# Nanobody changes around Trp38 of an Octactis speculum protein

Trp38 is the most distinctive residue of this site: a broad aromatic side chain on a helix otherwise lined with small alanines (Ala31, Ala35, Ala39) and acids (Glu32, Glu34, Asp42). The target is the Asn/Gln amidotransferase domain-containing protein from Octactis speculum, possibly one domain of it. The binder is a nanobody. Both chains are numbered sequentially from their first residue shown.

Target sequence: MTSPRPLTSSPRKSPASIVEEEGWRQVTDAAELEAIAWAVLDGHSDDVIQWRTATETKQKKRAGKILKFLVGAGMKSTKGLAAPQRLQQAIETALAAQRQTPFV

Starting nanobody: QVQLVESGGGLVQAGASLRLSCAASGSISDYRVNLMGWYRQAPGKQRELVAAIVSVRDSINYADSVKGRFTISRDRAKNMVYLQMNSLKPEDTAVYYCNFKGFTFDSRPESWGQGTQVTVSS

Folding the sequences together gives this model.
Amino acid sequence: MTSPRPLTSSPRKSPASIVEEEGWRQVTDAAELEAIAWAVLDGHSDDVIQWRTATETKQKKRAGKILKFLVGAGMKSTKGLAAPQRLQQAIETALAAQRQTPFV
Amino acid sequence: QVQLVESGGGLVQAGASLRLSCAASGSISDYRVNLMGWYRQAPGKQRELVAAIVSVRDSINYADSVKGRFTISRDRAKNMVYLQMNSLKPEDTAVYYCNFKGFTFDSRPESWGQGTQVTVSS
Repeated sequence: MTSPRPLTSSPRKSPASIVEEEGWRQVTDAAELEAIAWAVLDGHSDDVIQWRTATETKQKKRAGKILKFLVGAGMKSTKGLAAPQRLQQAIETALAAQRQTPFV
Repeated sequence: QVQLVESGGGLVQAGASLRLSCAASGSISDYRVNLMGWYRQAPGKQRELVAAIVSVRDSINYADSVKGRFTISRDRAKNMVYLQMNSLKPEDTAVYYCNFKGFTFDSRPESWGQGTQVTVSS
């Protein structure tokens, strides 16, 4: 009995199998965590630069404080639904990947 | 808004192949960081990730149950995402959904296609 509306007019109410809570379930997916990490870095480019400087000059306490800040920003952007340790690992991985990119 | 249209589903025998296509349109370029991929849902089961590509480095993630049999790919110029499904099994029977997730520092907009049925008979 349930006919879906045309694709352009049925954003939320499709078959019952798609009725799950949108956007606010636990973030456990490795791909999603990676994407969140990149988005956090994009939104905090000055902090990423400072993290890189701190890392290159061996200021471990400063680099650690910046990392904690970035993890906090990621937790806020996911409304606390990402596991903190997994999000931290994803952010560390993204920071390392950006650091190894040649500048010129 | 991002709109998604899937195609390529059907009924096939075990061991056969199918290729699913997902055409994306709309404001895709607003989201430098995005995730595109495929989920599936079998009757009585929860929707599960099948395969995904993360935009920045084109990192690919597969569910363990499909590794070595399925391949996700994309054509950025055409805003297409594909799922090549080889060595299909009855357990792969499901509705397959294309998914787009955009990521900014403060939002994660999400779009789903309407789904395409894949049925694998023994």

The structures are models, and whether each change helped, hurt or made no difference to binding was likewise computed, never measured.

In the starting model, binder Val33, Val56 and Arg57 lay against target Trp38, and binder Arg32 formed a salt bridge with target Asp42. Binder Leu35, Val54 and Phe103 covered the alanine-rich helix face. Each candidate below altered the working design, meaning the best design so far.

## Arg57 to His

Arg57, in the second binding loop (CDR2), lay against target Trp38 and Ala97. Its side chain also hydrogen-bonded to the backbone of Ala97 and to Thr101. With histidine there, the candidate came out behind in the prediction, and the working design stayed as it was. His57 still touched Trp38 and Ala97, but both hydrogen bonds were gone. The shorter side chain probably could not replace arginine's reach.

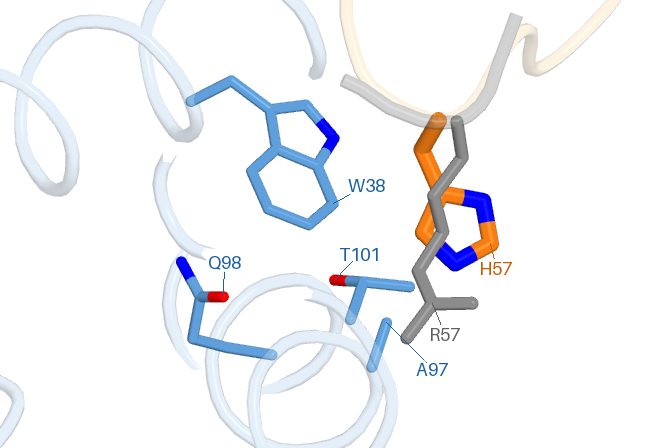
Close-up of Arg57 to His, with the old side chain in gray, the new one in orange and target residues Trp38, Ala97, Gln98 and Thr101 in blue. In every panel, a dashed line is a polar contact in that particular model; the discussion ignores those that don't recur across predictions.

## Ser59 to Thr with Asp106 to Pro

Ser59, in CDR2, hydrogen-bonded to target Glu34. Asp106, in the third loop (CDR3), had no steady target contact. The modelled interface improved with both changes, which were carried forward together. Thr59 kept the bond to Glu34 and added packing against it, while Pro106 met target Ser77 through a backbone hydrogen bond and direct packing. Neighboring Phe105 gained contact with target Ala39, Val40 and His44, though Arg57 lost its bond to Thr101's side chain. Added nonpolar surface may have helped, but the pair cannot be divided here.

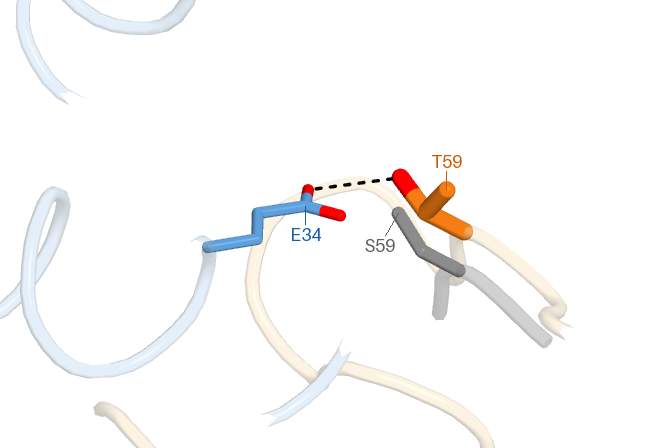
Close-up of Ser59 to Thr, with target residue Glu34.

## Val56 to Ala with Phe103 to Tyr

In the working design, CDR2 residue Val56 touched target Trp38 and Phe103. The binder's own Phe103, in CDR3, lay against target Glu32, Ala35, Ile36 and Ala39. This candidate came out far behind in the prediction and was dropped. Ala56 kept both of its neighbors, and Tyr103 kept the alanines and Ile36 while exchanging its packing on Glu32 for a hydrogen bond. These contacts do not account for so large a loss. Alanine's smaller size may have contributed.

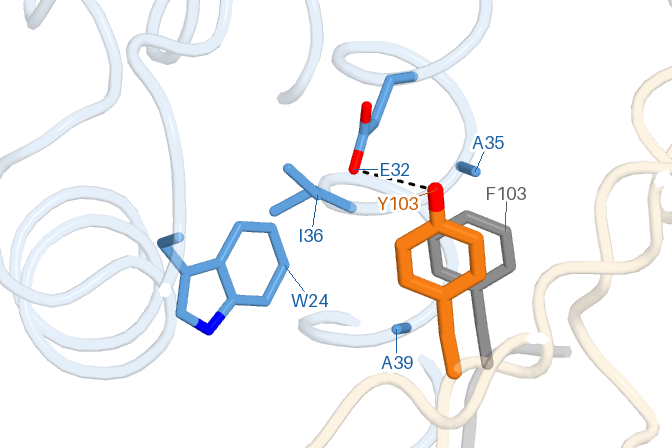
Close-up of Phe103 to Tyr, with target residues Trp24, Glu32, Ala35, Ile36 and Ala39.

## Arg57 to Gly with Lys101 to Asp

Arg57 now touched target Trp38 and Ala97 and hydrogen-bonded to the backbones of Ala97 and Thr101. Lys101, in CDR3, rested on target Glu32, with target Arg25, a like charge, nearby. The modelled interface deteriorated sharply, and the working design was kept. No reliable placement was predicted, so there are no new contacts to read. Glycine removes the side chain altogether, and aspartate would put a negative charge near Glu32. Either could have hurt.

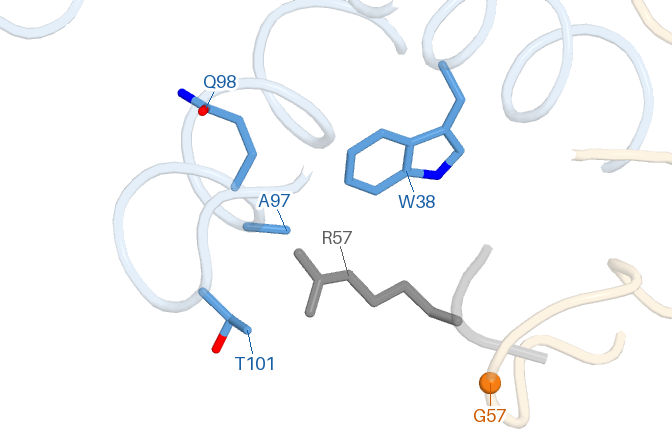
Close-up of Arg57 to Gly, the variant laid onto the earlier design's pose, with target residues Trp38, Ala97, Gln98 and Thr101.

## Val33 to Thr

Val33, in the first binding loop (CDR1), sat among target Ala35, Trp38, Ala39 and Phe103. Threonine is similar in size but carries a hydroxyl group. The candidate fell far behind in the prediction and was set aside. The model gave no dependable position for the binder. A likely reason is that a polar group is poorly suited to such nonpolar surroundings.

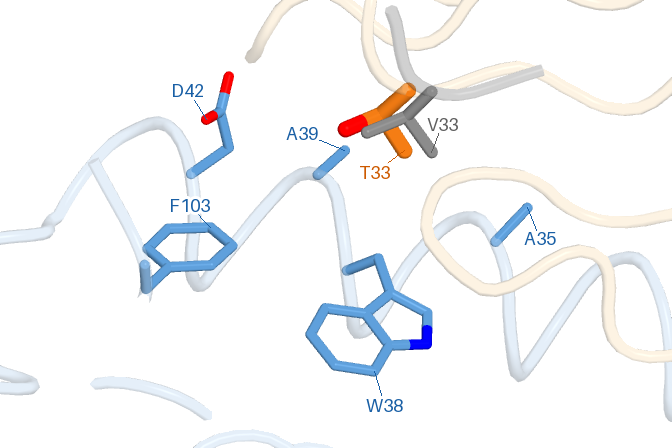
Close-up of Val33 to Thr, with target residues Ala35, Trp38, Ala39, Asp42 and Phe103.

## Val54 to Asn with Phe105 to Ile

Val54, in CDR2, covered target Ala31, Glu34 and Ala35. Phe105, in CDR3, reached target Ala39, Val40, His44, Ala73 and Ser77. With both replaced, the modelled interface was far worse, and neither change was kept. Asn54 retained only a hydrogen bond to the backbone of Ala31, and Ile105 touched just Ala39 and Val40. Lost nonpolar coverage at both positions is the probable cause, in unknown shares.

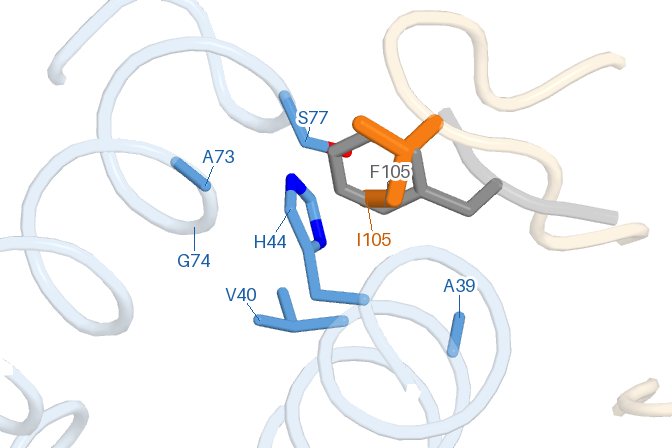
Close-up of Phe105 to Ile, with target residues Ala39, Val40, His44, Ala73, Gly74 and Ser77.

## Asn61 to Tyr

Asn61, at the edge of CDR2, touched only target Ala31. The candidate with tyrosine came out ahead in the prediction and became the working design. Tyr61 lay across target Ala30 and Ala31 and hydrogen-bonded to Glu34. As the only change, it can take the credit: a larger, aromatic side chain that also offers a hydroxyl plausibly suits alanines beside an acid.

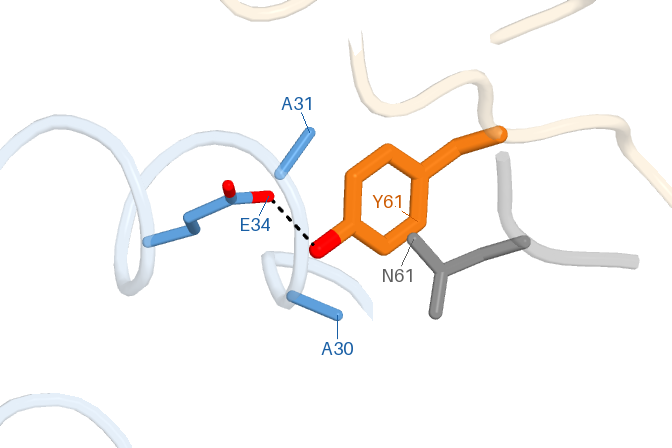
Close-up of Asn61 to Tyr, with target residues Ala30, Ala31 and Glu34.

## Arg57 to Gly with Tyr61 to Asn and Phe105 to Trp

Arg57 touched target Trp38 and Thr101 and bonded to Thr101's backbone. Tyr61 held Ala30, Ala31 and Glu34, and Phe105 held Val40, His44, Ala73 and Ser77. The three changes together left the candidate far behind in the prediction, and the working design stood. Gly57 only grazed Glu34 and Trp38, while Asn61 moved to target Asp29. Trp105 kept all four of phenylalanine's neighbors, so the contacts point toward positions 57 and 61, though they do not prove it.

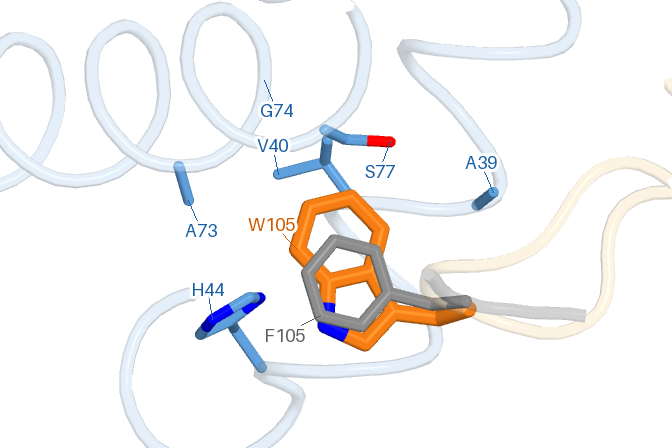
Close-up of Phe105 to Trp, the old binder laid onto the new pose, with target residues Ala39, Val40, His44, Ala73, Gly74 and Ser77.

## Val56 to Met with Tyr61 to Phe

Val56 still touched target Trp38 and Phe103, and Tyr61 still joined Ala30, Ala31 and Glu34. The modelled interface deteriorated, and both changes were discarded. Met56 kept valine's neighbors. Phe61 kept the alanines but lacked the hydroxyl, and the hydrogen bond to Glu34 disappeared. That loss may matter, but binder Arg32 and Arg57 also lost bonds to the target's backbone.

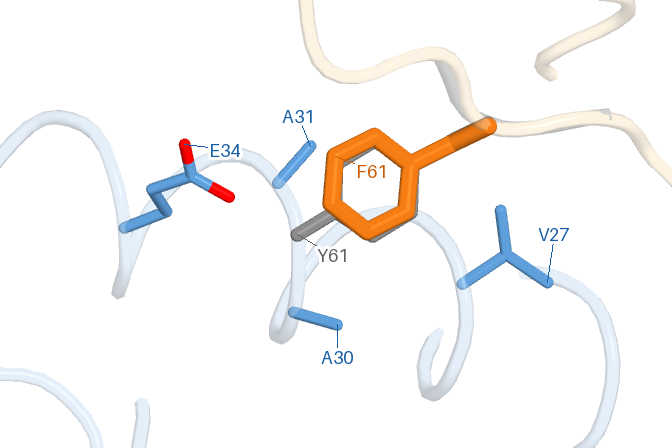
Close-up of Tyr61 to Phe, the old binder laid onto the new pose, with target residues Val27, Ala30, Ala31 and Glu34.

## Phe105 to Val with Arg108 to Leu and Glu110 to Trp

Phe105 held the same four target residues as before. Arg108 touched target Ile36 and hydrogen-bonded to the backbone of Ser77, and Glu110 had no steady contact. All three residues are in CDR3. The prediction placed this candidate far behind, so nothing was carried forward. Val105 reached only Ser77, Leu108 found no steady partner, and Trp110 merely brushed target Pro4. The smaller side chain at 105 and the uncharged one at 108 both cost contacts, and their effects remain entangled.

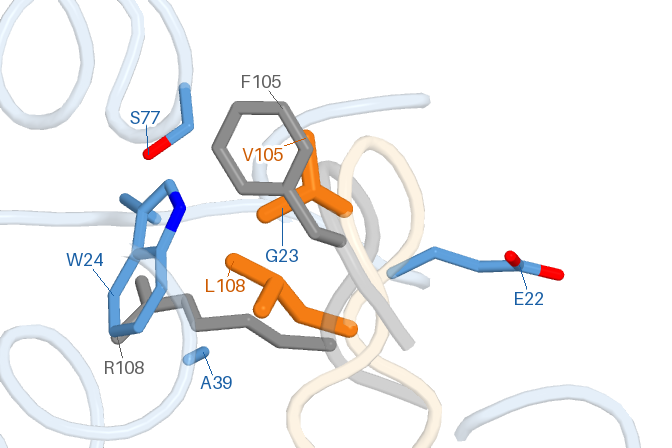
Close-up of Phe105 to Val and Arg108 to Leu, the old binder laid onto the new pose, with target residues Glu22, Gly23, Trp24, Ala39 and Ser77.

## Phe105 to Gln

Phe105 was changed alone, from its place against target Val40, His44, Ala73 and Ser77. The modelled interface came out worse, and phenylalanine was retained. Gln105 left all four neighbors and made only faint contact with Ala30, Ala31 and Glu34. A polar, non-aromatic side chain was probably a poor substitute here.

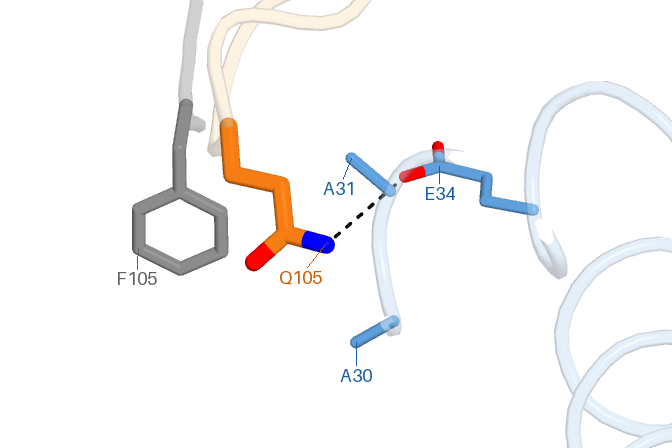
Close-up of Phe105 to Gln, the old binder laid onto the new pose, with target residues Ala30, Ala31 and Glu34.

## Asp30 to Asn with Ser55 to Asn and Pro109 to Ser

Asp30 in CDR1, Ser55 in CDR2 and Pro109 in CDR3 had no steady target contacts. The candidate came out ahead in the prediction, and all three changes entered the working design. The new residues made no steady contacts either. Elsewhere, Arg57 regained its bond to the backbone of Ala97 and binder Phe103 regained Ala39, but Lys101 lost a salt bridge with Glu32 and Pro106 its backbone bond to Ser77. The contacts do not explain the gain, and no single change can be credited.

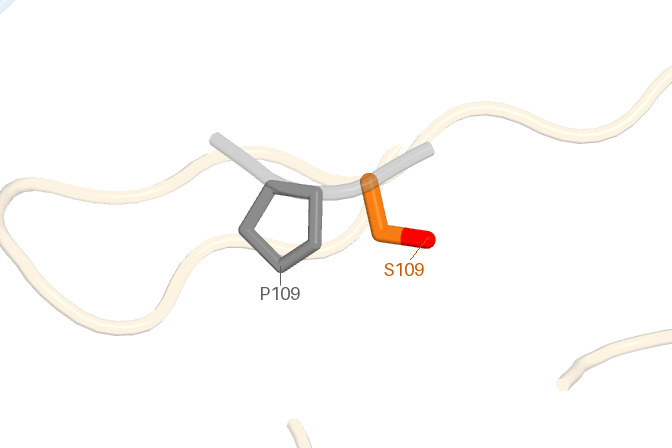
Close-up of Pro109 to Ser, with no target residue near enough to be drawn.

## Arg57 to Glu

Arg57 lay against target Trp38 and Thr101 and bonded to the backbones of Ala97 and Thr101. Glutamate reverses its charge. The modelled interface deteriorated greatly, and arginine stayed. No trustworthy pose emerged, so the cause cannot be read from contacts. A negative charge on a site already rich in acids is a reasonable suspect.

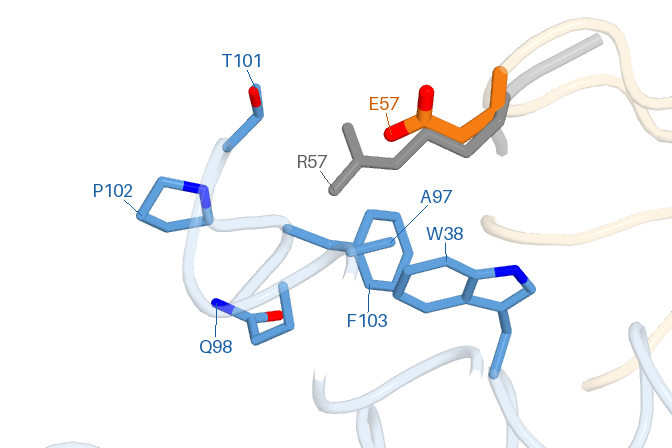
Close-up of Arg57 to Glu, the variant laid onto the earlier design's pose, with target residues Trp38, Ala97, Gln98, Thr101, Pro102 and Phe103.

## Thr59 to Ser with Tyr61 to Asn and Pro106 to Asp

These changes restored the starting residues at three positions. Thr59 bonded to and packed against target Glu34, Tyr61 held Ala30, Ala31 and Glu34, and Pro106 touched Ser77. The candidate fell far behind in the prediction and was rejected. Ser59 kept its hydrogen bond, but Asn61 touched only Ala31 and Asp106 barely met Ser77. Less nonpolar surface probably contributed, with the shares unresolved.

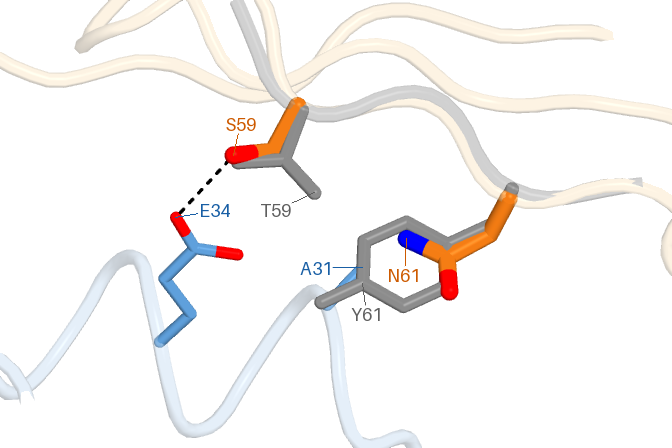
Close-up of Tyr61 to Asn and Thr59 to Ser, the old binder laid onto the new pose, with target residues Ala31 and Glu34.

## Val54 to Arg with Tyr61 to Phe

Val54 covered target Ala31, Glu34 and Ala35, beside Tyr61 on Ala30, Ala31 and Glu34. The modelled interface became far worse, and the working design was unchanged. Arg54 did form a salt bridge with Glu34, but it lost Ala35. The binder settled into a different pose, with Phe61 against target Glu20 and Gly23. Opposite charges alone evidently did not secure the predicted interface.

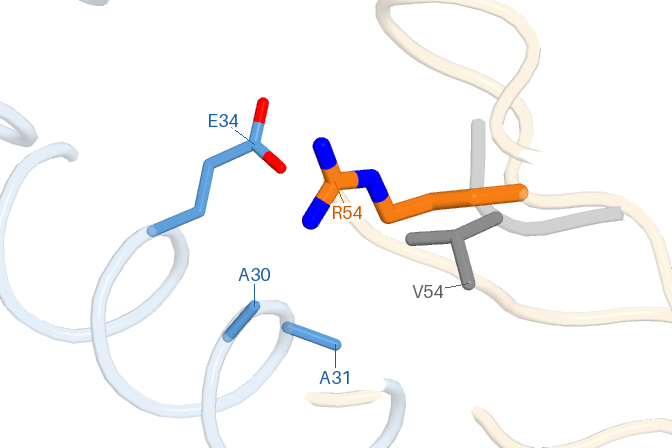
Close-up of Val54 to Arg, the old binder laid onto the new pose, with target residues Ala30, Ala31 and Glu34.

## Thr59 to Ser

Thr59 was changed alone, from its hydrogen bond and packing on target Glu34. The candidate came out level with the working design, which therefore kept threonine. Ser59 held the hydrogen bond but lost the packing, and Pro106 lost its contact with Ser77. The shared hydroxyl may be what matters most at this position.

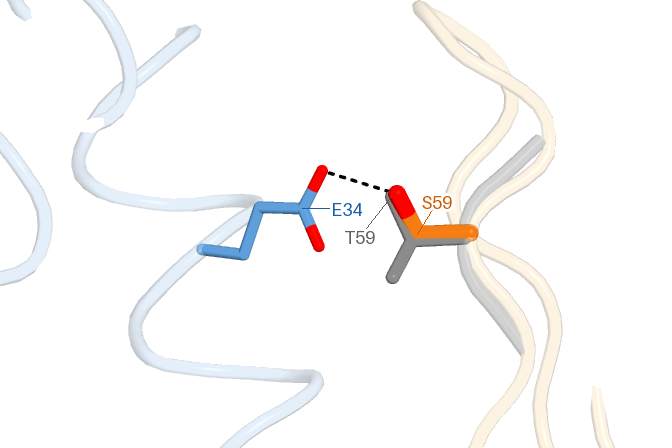
Close-up of Thr59 to Ser, the old binder laid onto the new pose, with target residue Glu34.

## Val56 to Leu with Tyr61 to Asp

Val56 touched target Trp38 and Phe103, and Tyr61 held Ala30, Ala31 and Glu34. The candidate came out far behind in the prediction, and neither change was adopted. Leu56 kept both neighbors. Asp61 bonded to the backbones of Ala30 and Ala31 but lost Glu34, perhaps because two negative charges repel. Arg32 and Val33 also lost contacts with target Phe103.

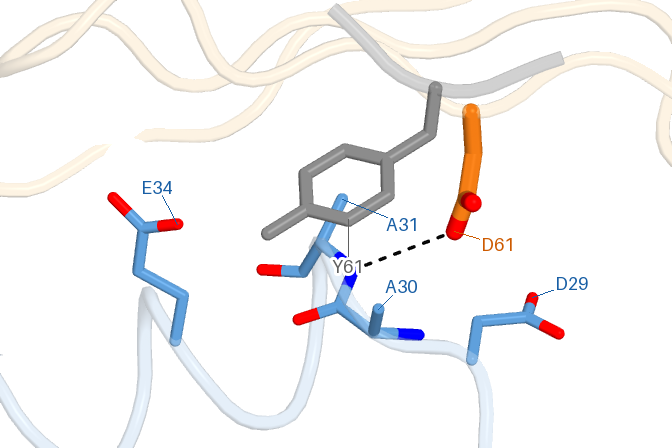
Close-up of Tyr61 to Asp, with target residues Asp29, Ala30, Ala31 and Glu34.

## The best design

The best design was the one carrying Thr59, Pro106, Tyr61, Asn30, Asn55 and Ser109. Its modelled interface was far better than that of the starting nanobody.

Final nanobody: QVQLVESGGGLVQAGASLRLSCAASGSISNYRVNLMGWYRQAPGKQRELVAAIVNVRDTIYYADSVKGRFTISRDRAKNMVYLQMNSLKPEDTAVYYCNFKGFTFPSRSESWGQGTQVTVSS

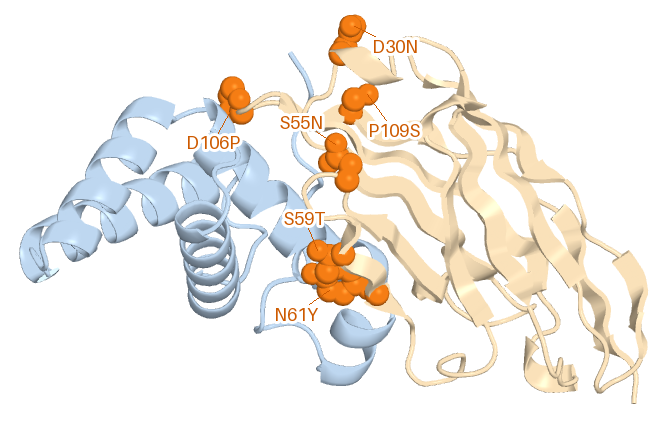
The whole final complex, with the target in pale blue, the binder in pale orange and the side chains that differ from the start as orange spheres.

## What this target wants from a binder

Around target Trp38, the predictions favor arginine at binder position 57, where it combines contact with the tryptophan and bonds to the backbone of the target's C-terminal tail. Histidine and glutamate each did worse there alone, and glycine appeared only in losing combinations. Position 33 favors a nonpolar valine over threonine. Valine also remains the choice at 54 and 56, but its rivals there were tested only alongside other changes.

On the alanine and Glu34 patch, position 61 favors tyrosine, which gained over asparagine on its own. Phenylalanine, asparagine and aspartate lost there only in company. Position 59 accepts serine or threonine about equally. Position 105 favors a large aromatic: glutamine lost alone, isoleucine and valine lost in combinations, and tryptophan kept the contacts but was never tested alone.

The evidence is thinner for proline at 106, phenylalanine at 103, lysine at 101 and arginine at 108, whose alternatives were never isolated. Arg32, facing Asp42, and Leu35, on Ala31 and Glu32, were not varied. The gain from positions 30, 55 and 109 is real only in the prediction and has no contact-based explanation. Overall, the predictions advise against trimming Arg57, adding negative charge beside the target's acids, or placing polar groups where the binder meets nonpolar surface.